# Mutating a minibinder against a HIT domain-containing protein

The target is a HIT domain-containing protein from Alteromonadaceae.

Target sequence: MTVIGLSQIRLSHDSRYPWLILIPQINNCSELDDLSFEQQIEVLKASNILSAVLKNCFFPTKLNIAALGNMVKQLHIHHVARFEYDDAWPGPIWGRGHAIVYASDKKKALIALLRRSITNSVYATAN

Starting binder: MPLTLEELSKIAINAFFWSDDPANSEVAKEYKKQYKEFKDEVKAALKEYFGADDEEVAALFALI

Folding the sequences together gives this model.
Amino acid sequence: MTVIGLSQIRLSHDSRYPWLILIPQINNCSELDDLSFEQQIEVLKASNILSAVLKNCFFPTKLNIAALGNMVKQLHIHHVARFEYDDAWPGPIWGRGHAIVYASDKKKALIALLRRSITNSVYATAN
Amino acid sequence: MPLTLEELSKIAINAFFWSDDPANSEVAKEYKKQYKEFKDEVKAALKEYFGADDEEVAALFALI
């Protein structure tokens, strides 16, 4: 849905959670240590922006941040806003229940809002 | 005490996000109630807090 530094940002299709995915756009990047130290810093800066966006938009009880997943080799870091009333609380979201795909118009409207929040957060940290 | 820009934005986003989630229908009802009570303030807050334009605001409100 947008880019922050060297990383692509995507919204998960699962509407059960506010769930952003950070993907470093670096070839052959399977793990964090495949990145140079400077690239790892840029990834962390992007991760901090996603964390601020999720907190400021949704006011979650907690964030869950994980580079968990074996089906896709490319490094991708999940940022999930968690609530005491969400489907999986207090457990992890992986393998819990069935994804509920966003309606197309709902996902489009949410992406537009999240892009604005990301842009505002990037501007604030640069200044 | 009047609601802050942040509180009004929270109402709007959560009314929108949880509107179709059957597992969280009670949360959605509460945010929708607050949204209806503060509708004009919430619209203004979305524009100011997120920098949303009139089309983006209308799209969100059509889905609440």

All structures and outcomes here are computed predictions, not experimental measurements.

Variant 1. With F17H and L60V, the binder is expected to bind less tightly. In the baseline, Phe17 sits against target Tyr17, Pro18, Phe58, Tyr102 and Leu110, and Leu60 meets target Leu113. Both mutations reduce hydrophobic surface, but the variant has no reliable pose to show which matters. The baseline stays.

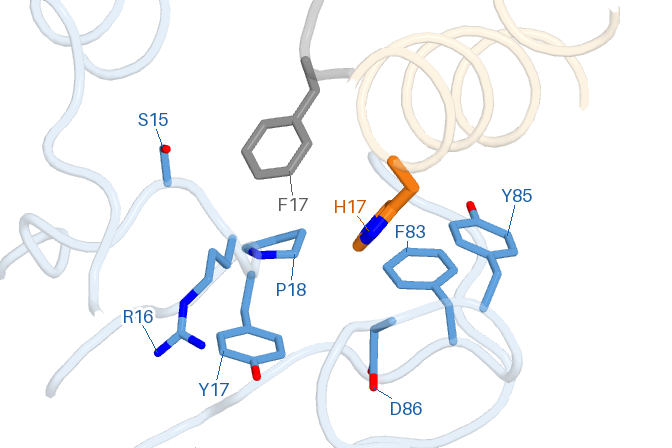
F17H overlaid on the earlier pose near target Tyr17 and Pro18, with the old side chain gray, the new one orange and target residues blue. The close-ups each come from a single predicted structure, whose polar contacts are dashed; only those that persist from model to model count as bonds in the text.

Variant 2. In the F17T, L63N variant, predicted recognition of the target is about the same. Thr17 only grazes the pocket that phenylalanine occupied, and Asn63 lets go of target Asp105 and Lys106. New contacts, including binder Trp18 against target Pro18, may compensate. Neither mutation is kept.

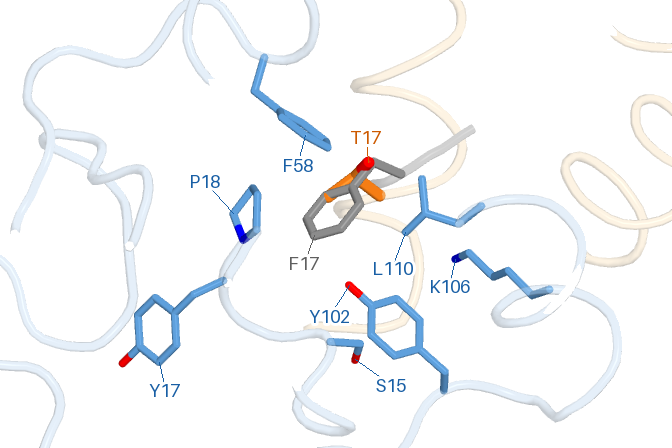
F17T among target Ser15, Pro18, Phe58 and Lys106.

Variant 3. The F50W, E56Y variant shows reduced predicted binding. Binder Phe50, in helix 2, lies against target Cys57, Leu113 and Ser117, while Glu56, in helix 3, forms a salt bridge with target Arg116. Extra bulk or the lost charge could be responsible, but no dependable pose emerges. Both are dropped.

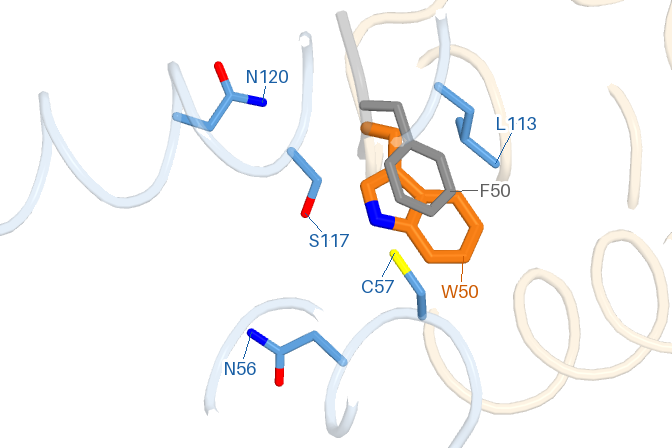
F50W beside target Cys57, Leu113 and Ser117.

Variant 4. After F17Y and A52L, the modelled interface is far more stable. Binder Tyr17 retains the aromatic packing and adds hydrogen bonds to target Tyr102 and the backbone of target Ser15 and Tyr17. In the binder loop, Leu52 rests on target Leu113 and Arg116, where alanine only brushed Arg116. Either could drive the gain, and both enter the baseline.

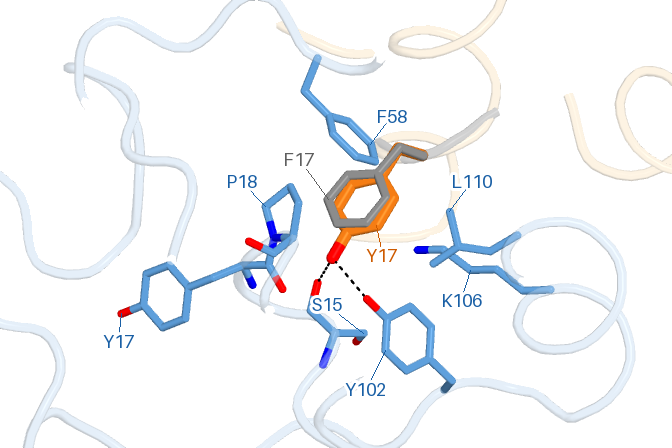
F17Y among target Ser15, Tyr17, Phe58 and Tyr102.

Variant 5. Against the baseline, the F50Y variant loses on predicted affinity. Tyr50 gains a hydrogen bond to the backbone of target Asn56 but leaves target Ser117, and binder Tyr17 stops packing against target Lys106. In this background the new bond apparently does not repay those losses, and the mutation is set aside.

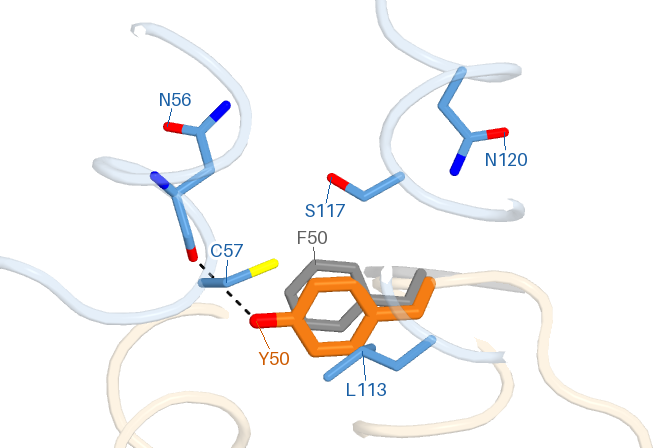
F50Y near target Asn56, Cys57 and Ser117.

Variant 6. Flag on F16L: possible large loss of predicted affinity. Leu16, in helix 1, touches the same target residues as phenylalanine: Lys106, Ala109 and Leu110. However, binder Tyr17 loses its bond to target Tyr102, and binder Glu6 leaves target Phe59. The broad ring may help seat the whole helix. Phe16 stays.

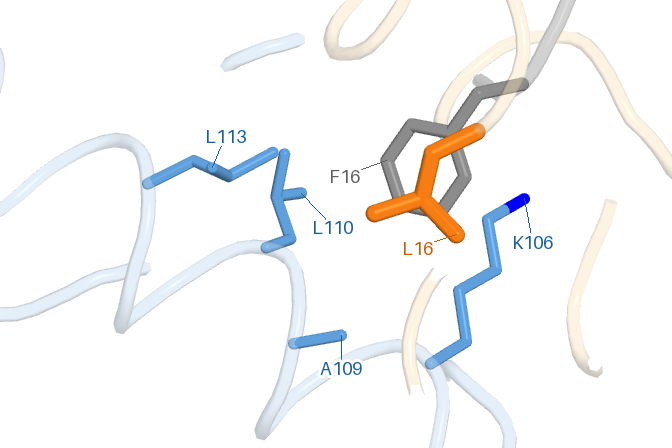
F16L against target Lys106, Ala109 and Leu110.

Variant 7. With N14L and D21N, the binder is expected to bind more tightly. Leu14 gives target Phe58 a hydrophobic partner where asparagine hardly reached it. Asn21 hydrogen-bonds to target Ser15, whereas aspartate had no lasting contact. Binder Asp20 loses its salt bridge to target Lys106, but the backbone at binder Phe16 and Ser19 now bonds to that lysine. The pair is carried forward, with the credit undivided.

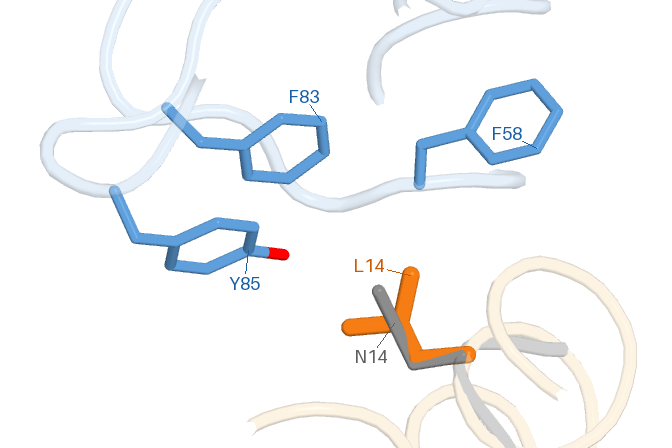
N14L near target Phe58 and Tyr85.

Variant 8. In the I13V variant, predicted recognition of the target is better. Val13 keeps isoleucine's contacts with target Phe58 and Leu113, and binder Leu63 gains one with target Lys106. The smaller side chain may let the helices settle more comfortably, though the contacts say little. Val13 joins the baseline.

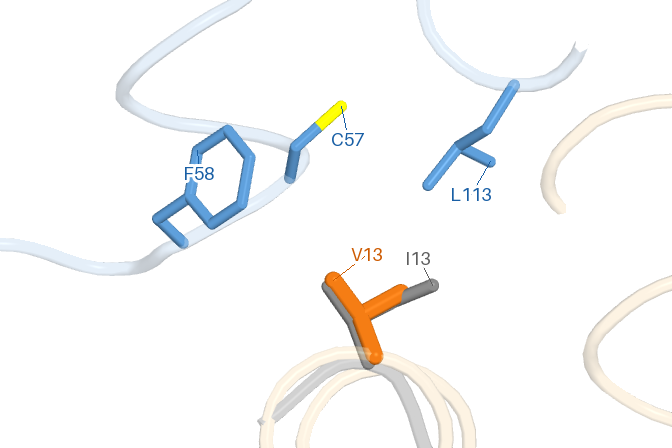
I13V beside target Phe58 and Leu113.

Variant 9. The V13K variant shows sharply reduced predicted binding, and its placement on the target is uncertain. A long, charged side chain probably suits the nonpolar patch of target Phe58 and Leu113 poorly. Val13 stays.

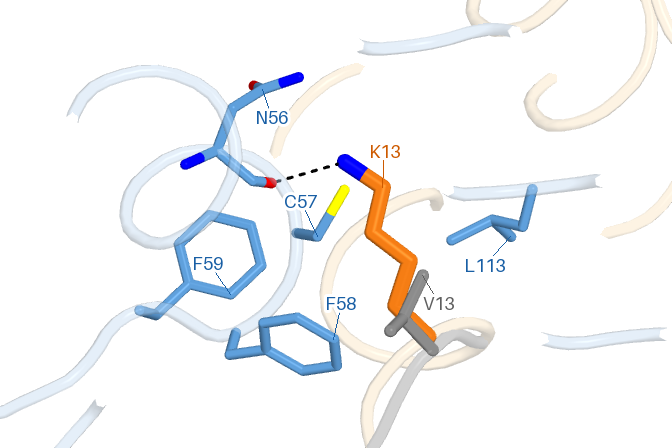
V13K near target Cys57, Phe58 and Leu113.

Variant 10. After F38N and F50Y, the modelled interface is more stable. Binder position 38, in helix 2, has no persistent target contact before or after. Tyr50 again trades target Ser117 for a bond to the Asn56 backbone. F50Y alone lost in variant 5, so the difference may come from Asn38 or the mutations adopted since; the contacts do not settle it. Both are kept.

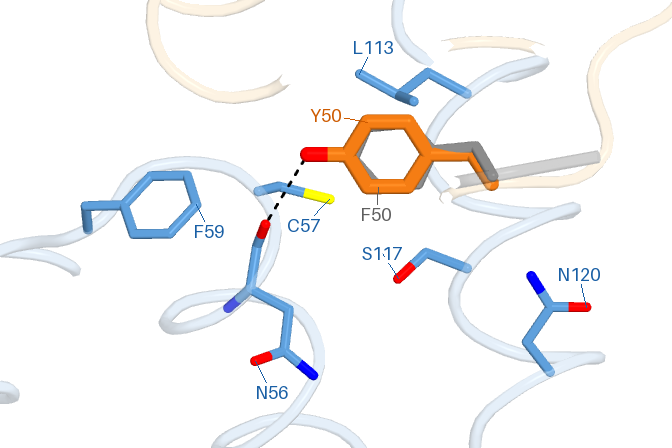
F50Y near target Asn56, Cys57 and Leu113.

Variant 11. Against the baseline, the K10I, E56R variant loses heavily on predicted affinity. Binder Lys10 had rested on target Phe59, and Glu56 had paired with target Arg116. Arginine at 56 could turn that attraction into repulsion, but the pose is unresolved and neither mutation is isolated. Both are dropped.

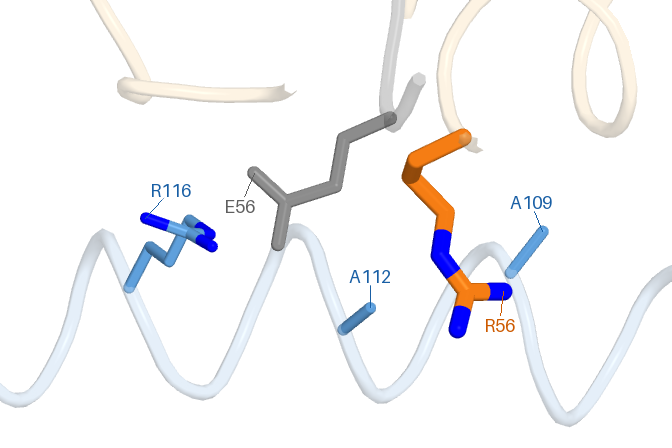
E56R near target Ala112 and Arg116.

Variant 12. Flag on Y17R and P22D: possible large loss of predicted affinity. The mutations remove the binder ring that packs and hydrogen-bonds in the target Phe58 and Tyr102 pocket, and the loop proline resting on target Ile100. Charges may be unwelcome at either site, though no trustworthy pose is available. The baseline stays.

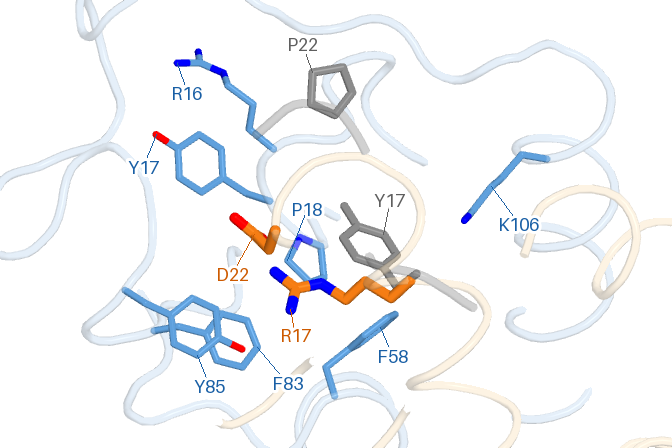
Y17R and P22D near target Arg16, Tyr17, Pro18 and Phe58.

Variant 13. With E6D, the binder is expected to bind less tightly. Glu6 lies against target Phe59, which the shorter aspartate scarcely reaches. Binder Tyr50 also loses its bond to target Asn56 while regaining Ser117. With charge unchanged, reach seems to be what matters. Glu6 stays.

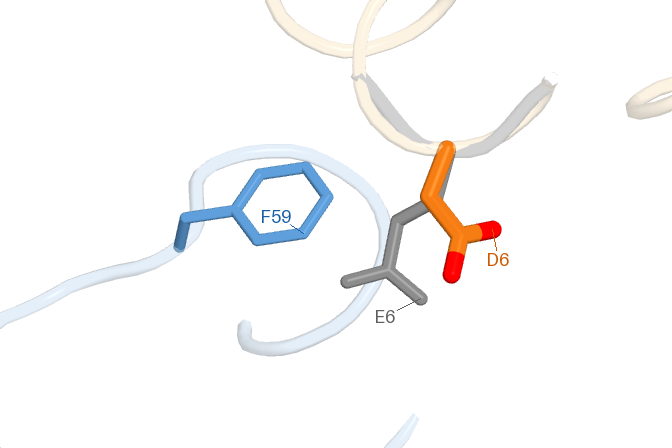
E6D beside target Phe59.

Variant 14. In the N24V, G51E variant, predicted recognition of the target is much poorer. Val24 keeps the contact with target Tyr85, and Glu51 forms hydrogen bonds to target Arg116 and Asn120, which glycine only skimmed. These contacts do not explain the loss. Both positions lie in binder loops, which may need the backbone shapes that asparagine and glycine allow. Neither mutation is kept.

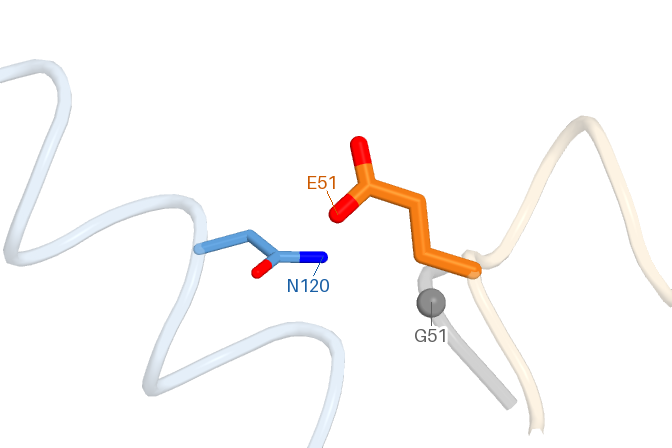
G51E beside target Asn120.

Variant 15. The F16Q, L63V variant shows greatly reduced predicted binding. Gln16 keeps the backbone bond to target Lys106 but loses the packing against Lys106, Ala109 and Leu110, while Val63 retains leucine's partners. Binder Ser19 and Ala23 also lose contacts. Removing the ring is the likelier cause, given variant 6. Both are dropped.

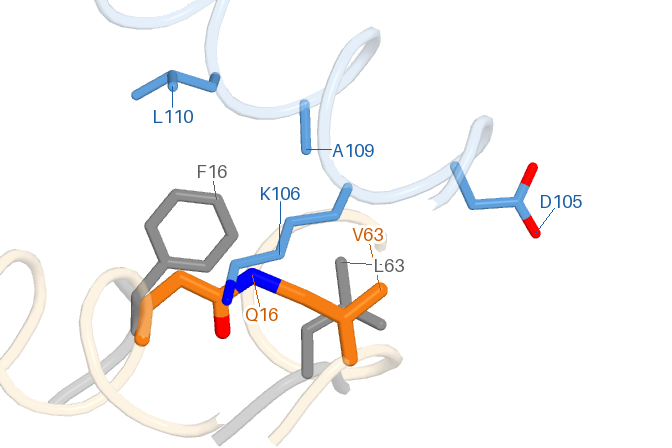
F16Q and L63V near target Asp105, Lys106, Ala109 and Leu110.

Variant 16. After E6P and K10I, the modelled interface is far less stable. Ile10 still touches target Phe59, but Pro6 does not. Losing that contact fits variant 13, and proline may also disturb helix 1, although K10I could contribute. The baseline stays.

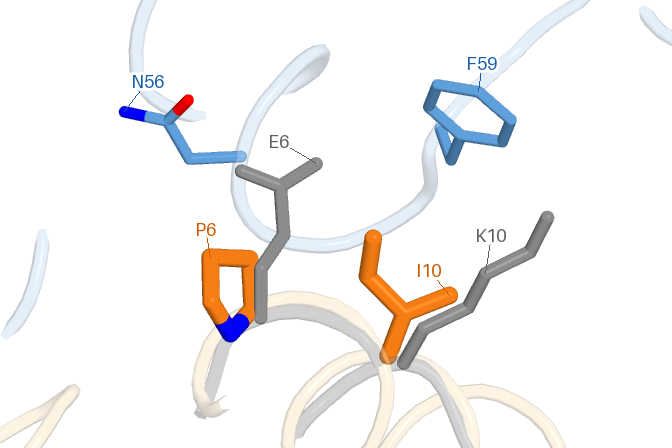
E6P and K10I near target Asn56 and Phe59.

Variant 17. Against the baseline, the K10H, V27I variant loses heavily on predicted affinity. His10 stays on target Phe59 and adds a bond to the target Asn56 backbone, while Ile27 keeps valine's contact with target Tyr85. Only binder Ala23 parts from target Arg16, which hardly accounts for so large a drop. Neither mutation is kept.

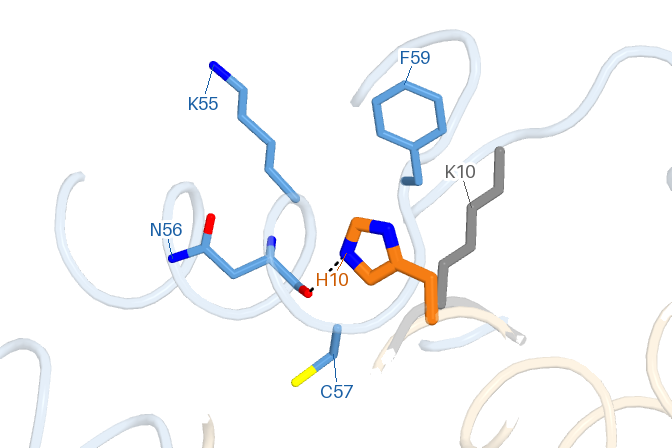
K10H near target Asn56 and Phe59.

Variant 18. Flag on L60A and L63I: possible large loss of predicted affinity. In helix 3, Ala60 nearly loses touch with target Ala109, and Ile63 keeps target Lys106 but leaves Asp105. Binder Phe16 loses its backbone bond to Lys106 too. The leucines may together support this edge of the interface, and both stay.

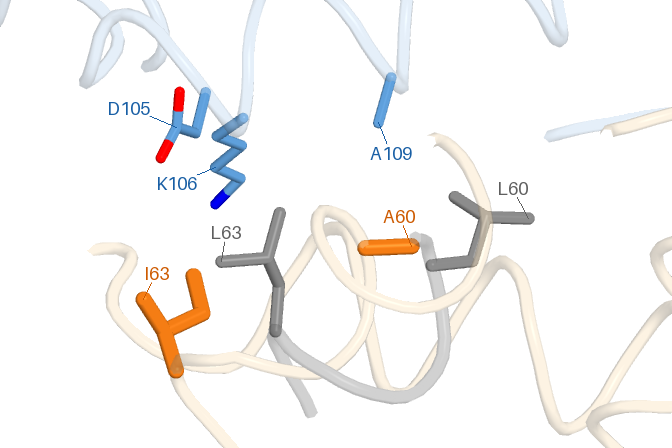
L60A and L63I near target Asp105, Lys106 and Ala109.

Variant 19. With K10L and V27A, the binder is expected to bind far less tightly. Leucine removes the charge beside target Phe59, and alanine offers less surface to target Tyr85. Without a credible pose, both explanations remain tentative. The baseline stays.

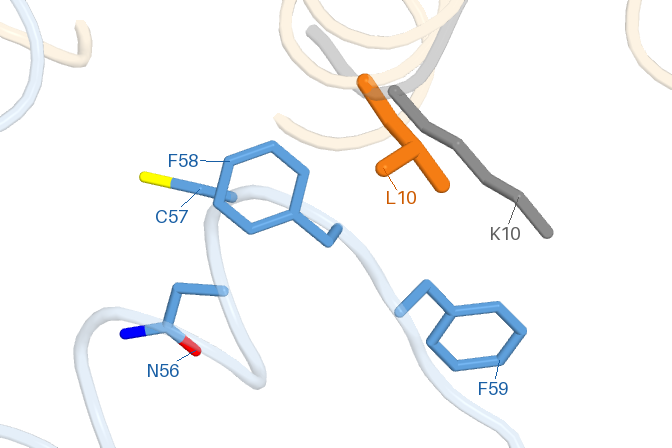
K10L near target Phe58 and Phe59.

The best design is variant 10, carrying I13V, N14L, F17Y, D21N, F38N, F50Y and A52L. It is predicted to bind far better than the starting binder, with a confidently modelled interface.

Final binder: MPLTLEELSKIAVLAFYWSDNPANSEVAKEYKKQYKENKDEVKAALKEYYGLDDEEVAALFALI

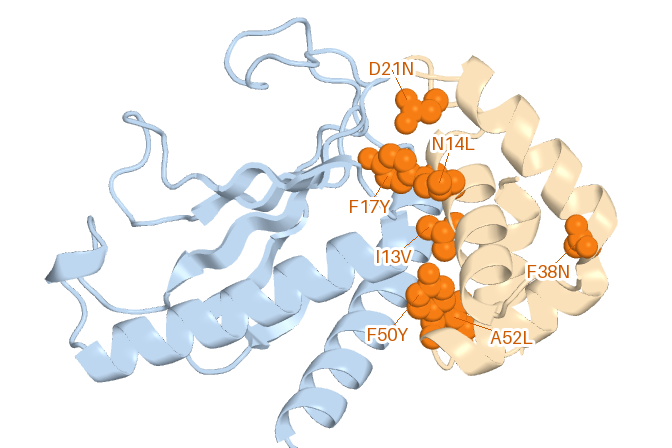
The final complex, with the target pale blue, the binder pale orange and the side chains changed from the start as orange spheres.

Against this target, the predictions favor an interface built on binder helix 1. Position 16 wants phenylalanine against target Lys106, Ala109 and Leu110. Position 13 wants a compact hydrophobic side chain, valine, against target Phe58 and Leu113. Position 6 needs glutamate's reach to target Phe59. Binder Tyr17, Leu14, Asn21 and Leu52 offer packing or well-placed hydrogen bonds, though each gained only as part of a pair, and the value of Tyr50 depends on its background.

Around this core, the models favor keeping binder Asp53 and Glu56 opposite target Arg116, leucines at 60 and 63, and Trp18, Asn24 and Val27 against target Tyr85. They disfavor lysine at 13, leucine at 16 and aspartate at 6. Paired mutations also advise caution about replacing binder Lys10 or Gly51, or placing arginine at 17 or 56. An added hydrogen bond alone is no assurance of better predicted binding.